# Reading a nanobody interface on dolichyl-phosphate beta-glucosyltransferase

The target is dolichyl-phosphate beta-glucosyltransferase, an enzyme that transfers glucose to a lipid carrier. The sequence used here may cover just one domain.

Target sequence: MLKKDNEKPGNVSLVIPAYNEENRIKNVMTRYLDFFPGFELIVVCDGTDNTASIVKEFMNKYPQIKLLEFNERLGKGKGIIEGMKIARGNKIGFVDSDESIDPGDVGKMVDALSGADGVIASRRLKQSRVLIKQSLMRRISSKAFNILVNIIFNLGFEDTQCGAKFFRKEAISDVLNDLKTKEFEFDVELLWKLKTKGYNVVEYPITWKHSEGSSFSLFNGPKMIFSLLKVRLWG

The site combines loops near the N-terminus with neighboring strands and the end of a helix, and it mixes charged side chains with prolines and glycines. The binder is a 115-residue nanobody, and both chains are numbered sequentially as shown, without an antibody numbering scheme.

Starting nanobody: QVQLVESGGGLVQAGGSLRLSCAASGFTVSDSFSAWYRQAPGKEREWVAAIFPDGSETKYADSVKGRFTISRDNAKNTVYLQMNSLKPEDTAVYYCYVWKPRSYWGQGTQVTVSA

A model of the two together, with the target as the first chain:
């Protein structure tokens, strides 16, 4: 019944949250536009550097680019939400603006939506390839974070924090207005609310490399635990 | 055989109109990203109009807004560019582009607008 329009190829919206990414955004847009000339590309700029100006220059050459500018810091989660609100694709996703993920893997993740309501990139599956590893401390912190998430939310994912996720439009639209968090907890909140609504989300093994200046591992265990419990209780 | 064939170009006086057609064979244009580009002599190719896969969203370059209209007829498997109020600076070779999910380019059709 619901398979007709949801499986059309080439109808994809890709949201890119870009806070002060003037040194990366040109390469990120170029790589995705080379791989996917037909994707709707939605860049959400909430910083103060030249990121938005660079995107505007690209818009002169690429009609598929949309730019959302904000004069205040939204945070990753709100930036993604705002981008998804204007997305017109039957498949909607986001990627980090840090060049850690191969666009070829994004294409395969989008294809995998034929069998799932959501597909999330994972650095921690057997078939995943990590080309440039994070420091030992970051890897320990990341594993501890994942254990904590599974204890609190019972999600069952190996990697909730990898920066590429794609969803069928109907699944993401069903939860979009309920998402409240701004930072690392956004990914967890999103996946938990999809699970609670009965949507099927699967992990996809990707090729990944650590990117300088990209750090999730803010080592603050008690604050991290409090933030996650706050999500669980208010959700 | 997969191809895009443009037609409808030609010579027209300033202020006139032309309708370009881009017929696809070997694949369907439904749910495609489609665009018209043009290339004037000595200049780089530039996009002029685009229609997104859902068919309801269109975009236009500032130089042609209000004068050109892109559309797609899925039943005829054809993308159109209606060009009104033509100006001499619109003189160029016009190329059809369709992505689904491969890039397809037409051979181009000449549009010449005389003063």
């Amino acid at each position: 019944m619901l398979k007709k329009d949801n499986e059309k190829p080439g109808n994809v919206s890709l949201v890119i949250p870009a806070y002060n990414e003037e040194n990366r955004i040109k390469n990120v847009m170029t790589r995705y536009l080379d791989f996917f000339p037909g994707f709707e590309l939605i860049v959400v700029c909430d910083g103060t550097d030249n990121t938005a100006s660079i995107v505007k220059e690209f818009m002169n050459k690429y009609p598929q680019i949309k730019l959302l500018e904000f004069n205040e810091r939204l945070g990753k989660g709100k930036g993604i939400i705002e981008g998804m609100k204007i997305a017109r694709g039957n498949k909607i996703g986001f990627v980090d603006s840090d060049e850690s993920i191969d666009p070829g893997d994004v294409g395969k993740m989008v294809d995998a939506l034929s069998g799932a309501d959501g597909v999330i990139a994972s650095r921690r599956l057997k078939q995943s390839r990590v080309l440039i590893k994070q420091s030992l401390m970051r890897r320990i912190s990341s594993k501890a974070f994942n254990i904590l998430v599974n204890i609190i939310f019972n999600l069952g994912f190996e990697d909730t924090q990898c920066g590429a996720k794609f969803f069928r439009k109907e699944a993401i639209s069903d939860v979009l207005n309920d998402l409240k968090t701004k930072e690392f907890e956004f990914d967890v909140e999103l996946l938990w609310k999809l699970k609670t609504k009965g949507y099927n989300v699967v992990e996809y093994p990707i090729t990944w490399k650590h990117s300088e200046g990209s750090s999730f591992s803010l080592f603050n265990g008690p604050k991290m635990i409090f933030s996650l419990l706050k999500v669980r209780l208010w959700g | 055989q997969v191809q895009l064939v443009e037609s409808g170009g030609g010579l027209v006086q300033a202020g006139g109109s032309l309708r370009l057609s881009c017929a696809a064979s070997g694949f369907t244009v439904s749910d495609s990203f489609s665009a018209w580009y043009r290339q004037a002599p000595g200049k780089e190719r530039e996009w002029v109009a685009a229609i997104f896969p859902d068919g309801s969203e269109t975009k236009y370059a500032d130089s042609v807004k209000g004068r050109f209209t892109i559309s797609r007829d899925n039943a005829k498997n054809t993308v159109y560019l209606q060009m009104n109020s033509l100006k001499p600076e619109d003189t160029a070779v016009y190329y059809c582009y369709v992505w689904k999910p491969r890039s397809y380019w037409g051979q181009g059709t000449q549009v010449t607008v005389s003063a």

Every structure and outcome here comes from a prediction model, with no experiment behind it. Each step makes one mutation in the incumbent, meaning the best design so far, and is judged against it.

## 1. F52A

The first mutation is F to A at position 52, in the binder's CDR2. The phenylalanine ring lies against target residues E40 and Q64.

Computed binding drops sharply, and the model can no longer place the nanobody with confidence. There are no reliable new contacts to read, but a methyl group probably cannot cover the surface that the ring does. F52 stays.

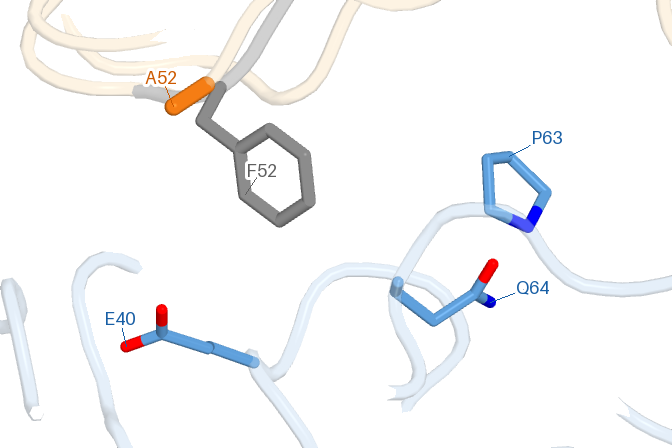
F52A laid onto the incumbent's pose near target E40, P63 and Q64, with the old side chain gray, the new one orange and target residues blue. The close-ups each come from a single predicted structure, whose polar contacts are dashed; the text counts only contacts that most of the models share.

## 2. Y97S

Next comes Y to S at position 97, in CDR3. The tyrosine only grazes target P37.

The variant is expected to be a weaker binder, so Y97 is retained. Serine makes no consistent target contact. Elsewhere, binder D31 stops resting on target K8 and binder E57 on target R88, although binder F33 and F52 pick up some packing. Such scattered changes suggest that the tyrosine helps position its neighbors.

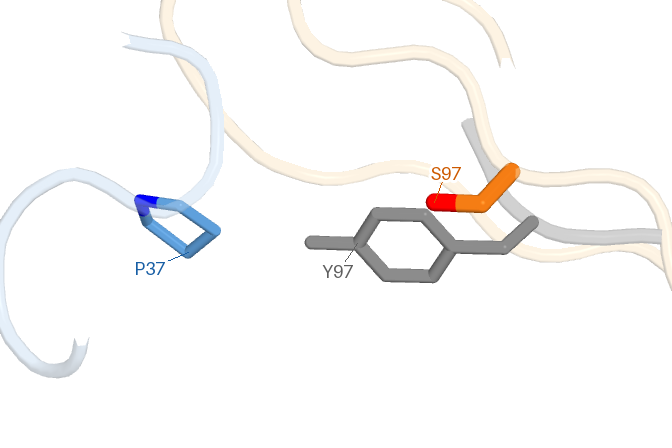
Y97S shown with target P37.

## 3. D54I

This step changes D to I at position 54, in CDR2, where the aspartate forms a salt bridge with target R88.

Predicted affinity decreases, and the incumbent stands. Isoleucine settles against target N11, G89 and N90, but it cannot pair with a positive charge. Binder S56 also loses its hydrogen bond to R88, and binder F52 leaves target E40. The new packing apparently does not pay for the lost polar interactions.

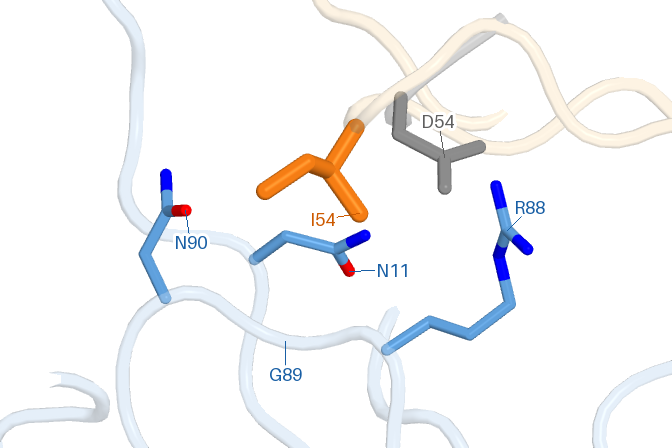
D54I among target N11, R88, G89 and N90.

## 4. P101R

Here the mutation is P to R at position 101, in CDR3. The proline has no lasting contact with the target.

The calculation favors this one, and it joins the incumbent. Arginine lies along target E7 and forms a salt bridge with it, while its backbone hydrogen-bonds to the backbone of target K8. Binder W99 now packs against K8 too, and binder D54 against target R88. Some packing is lost: binder D31 with K8, F33 with target G38, and W99 with target F36. The likely gain is that an idle position now grips the target's N-terminal loop with a complementary charge.

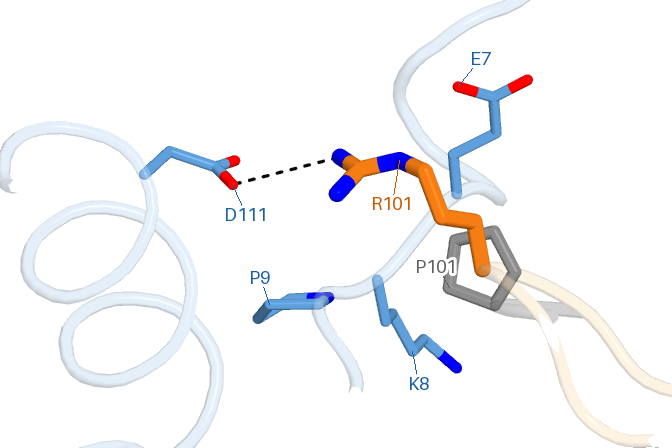
P101R with target E7, K8, P9 and D111.

## 5. K59S

Now take K to S at position 59, in CDR2. The lysine hydrogen-bonds to the backbone of target P63 and I65 and also rests against P63.

This variant is expected to be a much weaker binder, with no trustworthy docking arrangement, and it is dropped. Lysine carries an amino group on a long arm, which suits exposed backbone carbonyls. Serine can donate a hydrogen bond too, but it is presumably too short to reach them.

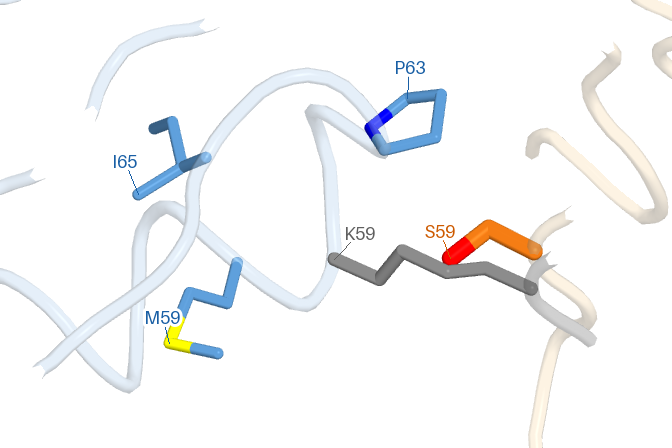
K59S beside target M59, P63 and I65.

## 6. A50I

The mutation is A to I at position 50, in CDR2. Alanine's methyl group sits against target P63, which binder W47 and K59 also touch.

Predicted affinity falls steeply and the model finds no convincing pose, so A50 remains. Crowding is the plausible cause. P63 is already closely surrounded, and a bulky, branched side chain could push it away from its other partners.

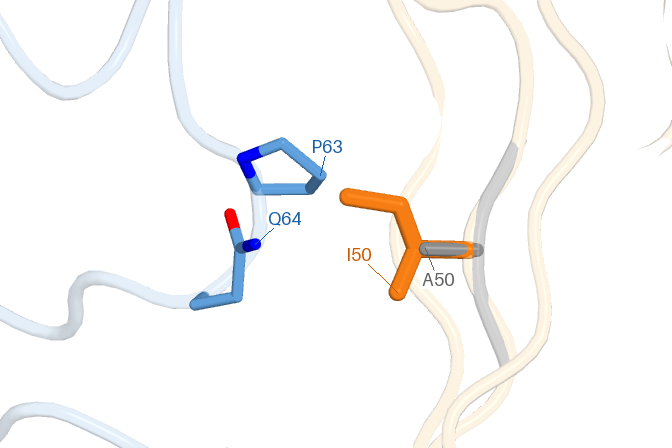
A50I overlaid on the incumbent's pose, with target P63 and Q64.

## 7. D31Y

In CDR1, the step is D to Y at position 31. The aspartate pairs with target K8 in the starting design, but in the incumbent it merely brushes target N11.

The mutation is disfavored by the calculation and is not kept. Tyrosine only skims target P9 and N11, while binder F33 and W99 regain their packing on target G38 and F36, respectively. These contacts do not explain the decline, though they do show the larger ring finding little to rest on.

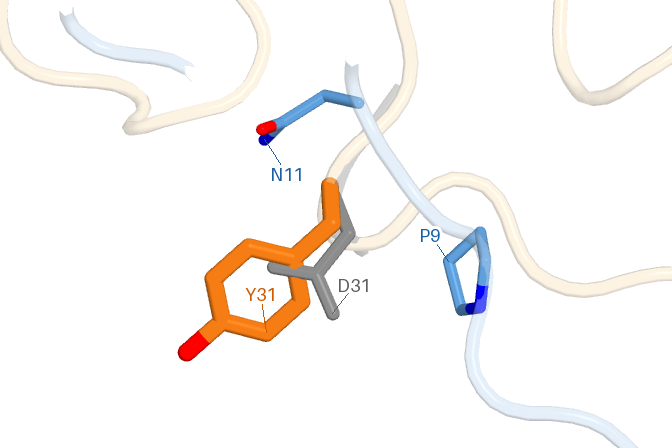
D31Y near target P9 and N11.

## 8. P53G

Back in CDR2, we have P to G at position 53. The proline ring packs against target N11.

Computed binding goes down, leaving the incumbent unchanged. Glycine hardly reaches N11, and the neighbors suffer: binder D54 loses its salt bridge and packing with target R88, and binder F52 trades target E40 for P63. Having no side chain here probably removes useful surface and loosens the loop.

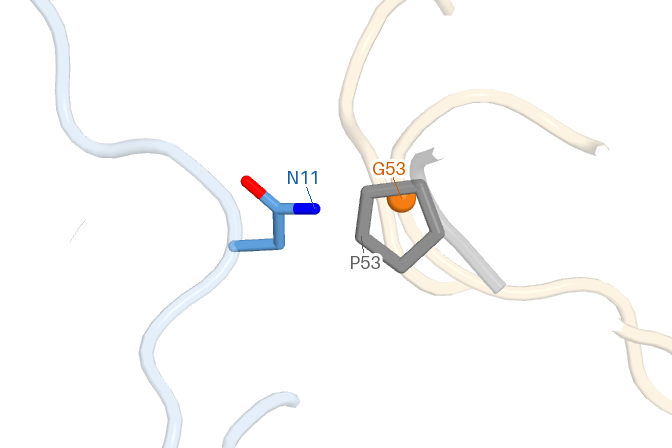
P53G next to target N11.

## 9. W99M

This step swaps W to M at position 99, in CDR3. The tryptophan spans target K8, P37 and G38.

The calculation strongly disfavors the swap, so W99 stays. Methionine touches target P37, G38 and Q64 but misses K8, and the nanobody shifts. Binder Y37 and W47 gain hydrogen bonds to the target backbone, yet binder R101 loses its salt bridge to target E7 and binder K59 its packing on target P63. Hydrophobicity alone seems insufficient, perhaps because it takes a broad, rigid ring to hold both target loops.

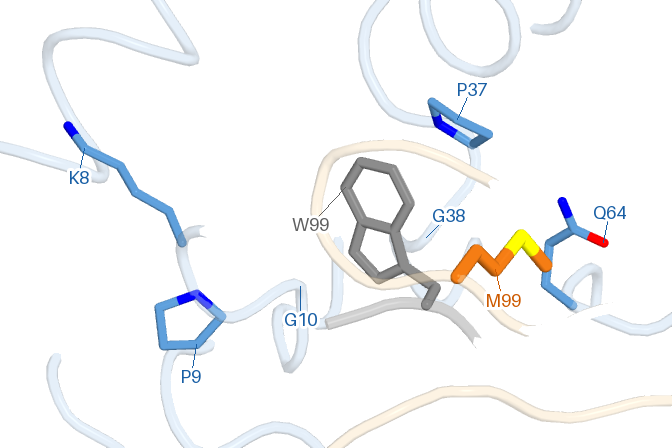
W99M with target K8, P9, G10, P37, G38 and Q64.

## 10. R101V

The next mutation is R to V at position 101. The arginine packs and pairs with target E7 and makes a backbone hydrogen bond to target K8.

Predicted affinity decreases, and R101 is kept. Valine finds no stable contact, and binder W99 lets go of K8. Valine has the backbone NH that proline lacks, yet the hydrogen bond still disappears. That suggests the benefit in step 4 comes from arginine's reach and charge, beyond simply removing proline.

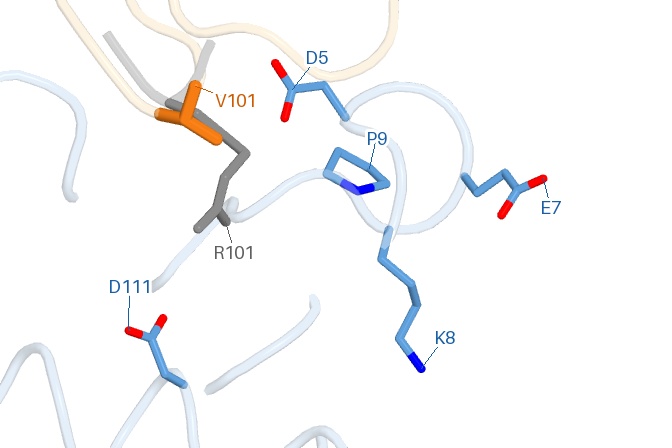
R101V with target D5, E7, K8, P9 and D111.

## 11. E57D

Consider E to D at position 57, in CDR2. The glutamate forms salt bridges with target K66 and R88 and lies against R88, but it is also close to the like charge of target E40.

The variant is expected to be a stronger binder and becomes the incumbent. Aspartate keeps the K66 salt bridge and the R88 packing, gives up the R88 salt bridge, and remains near E40. Meanwhile, binder F52 gains packing on K66, and binder W47 a hydrogen bond to the backbone of target M59. The shorter acid may let its neighbors seat better, since its own contacts do not account for the gain.

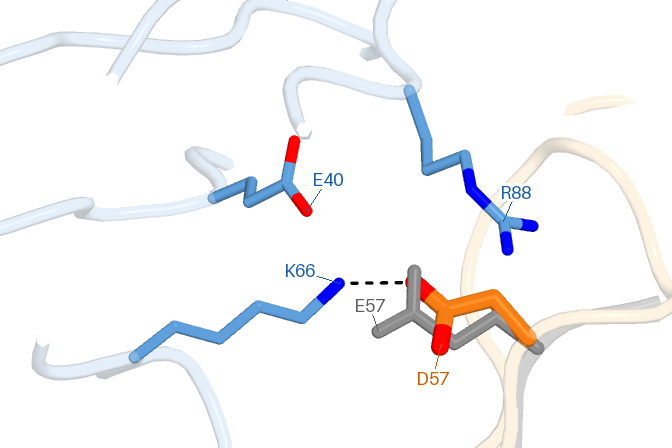
E57D among target E40, K66 and R88.

## 12. W99R

Here it is W to R at position 99, where the indole ring still covers target K8, P37 and G38.

Computed binding goes far down, no dependable pose emerges, and the mutation is discarded. Arginine is large, but it is flexible and would bring a positive charge near K8. Together with the methionine result, this points to a need for tryptophan's wide aromatic face.

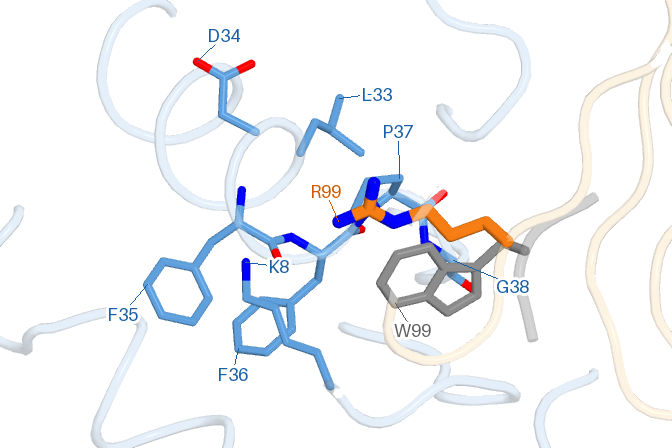
W99R superimposed on the incumbent's pose, with target K8 and the stretch from L33 to G38.

## 13. D54I

This step revisits D to I at position 54, now in a design carrying R101 and D57. The aspartate still forms its salt bridge with target R88.

Predicted affinity decreases by a large margin, so D54 stays. Isoleucine contacts target N11 and N90. Binder D57 moves away from target E40 and takes up a salt bridge with R88, while binder F52 loses its packing on both E40 and target K66. The penalty may be heavier than in step 3 because this rearrangement undoes some of the fit gained with D57.

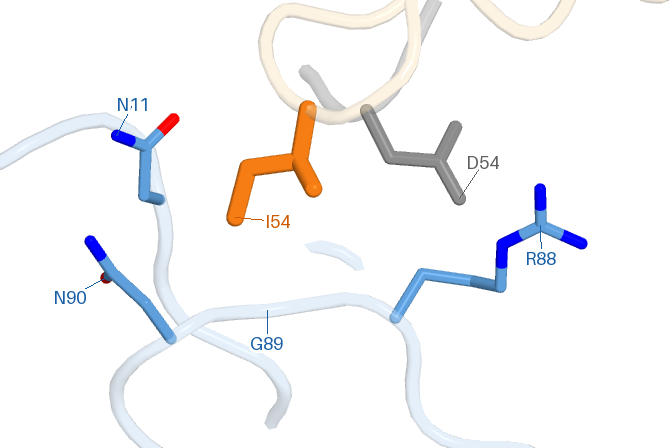
D54I in the D57 background, with target N11, R88, G89 and N90.

## 14. P53F

The mutation is P to F at position 53, where the proline's packing partner is target N11.

Computed binding goes up, and F53 enters the incumbent. Phenylalanine keeps N11 and extends to target V12, E40, R88 and G89. The ring appears to fill space that proline leaves empty, lying against backbone and the nonpolar parts of polar side chains. Read alongside glycine in step 8, this suggests that side-chain surface matters more here than proline's rigidity.

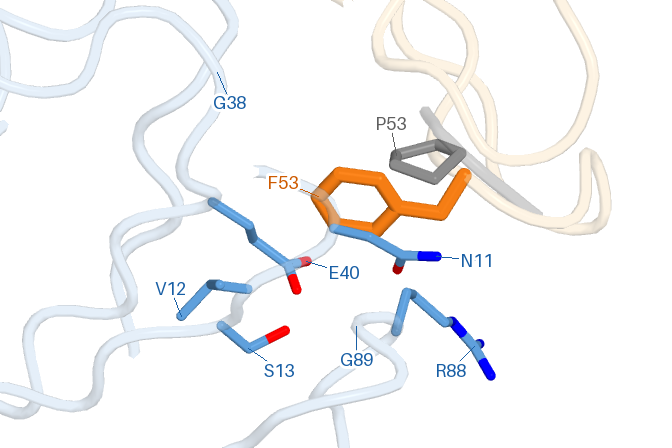
P53F surrounded by target N11, V12, S13, G38, E40, R88 and G89.

## The resulting design

The best design overall carries P101R, E57D and P53F. It is expected to be a much stronger binder than the starting nanobody, and its interface is predicted with confidence.

Final nanobody: QVQLVESGGGLVQAGGSLRLSCAASGFTVSDSFSAWYRQAPGKEREWVAAIFFDGSDTKYADSVKGRFTISRDNAKNTVYLQMNSLKPEDTAVYYCYVWKRRSYWGQGTQVTVSA

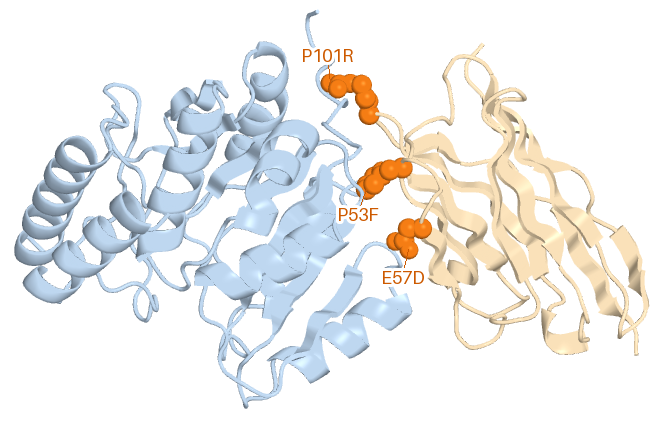
The whole final complex, with the target pale blue, the binder pale orange and the side chains that differ from the start as orange spheres.

## What this target wants from a binder

The predictions favor aromatic rings at binder positions 52, 53 and 99. F52 covers target E40, Q64 and K66, F53 fills the space between N11 and R88, and W99 spans K8, P37 and G38. Around target P63, they favor a small residue at binder position 50 and a long lysine at 59 to reach the backbone. Binder F33 and W47 also pack there, though neither is varied.

Among the charges, the calculation prefers binder R101 facing target E7 and the short acid D57 facing target K66. It also prefers aspartate to isoleucine at binder position 54, although the salt bridge to target R88 is not a steady feature of the final model.

The changes to avoid, by these predictions, are shrinking binder positions 52, 53, 59 or 101, crowding position 50, and exchanging W99 for a flexible chain. Light contact is no guarantee that a position is free to change, since both Y97S and D31Y lower computed binding.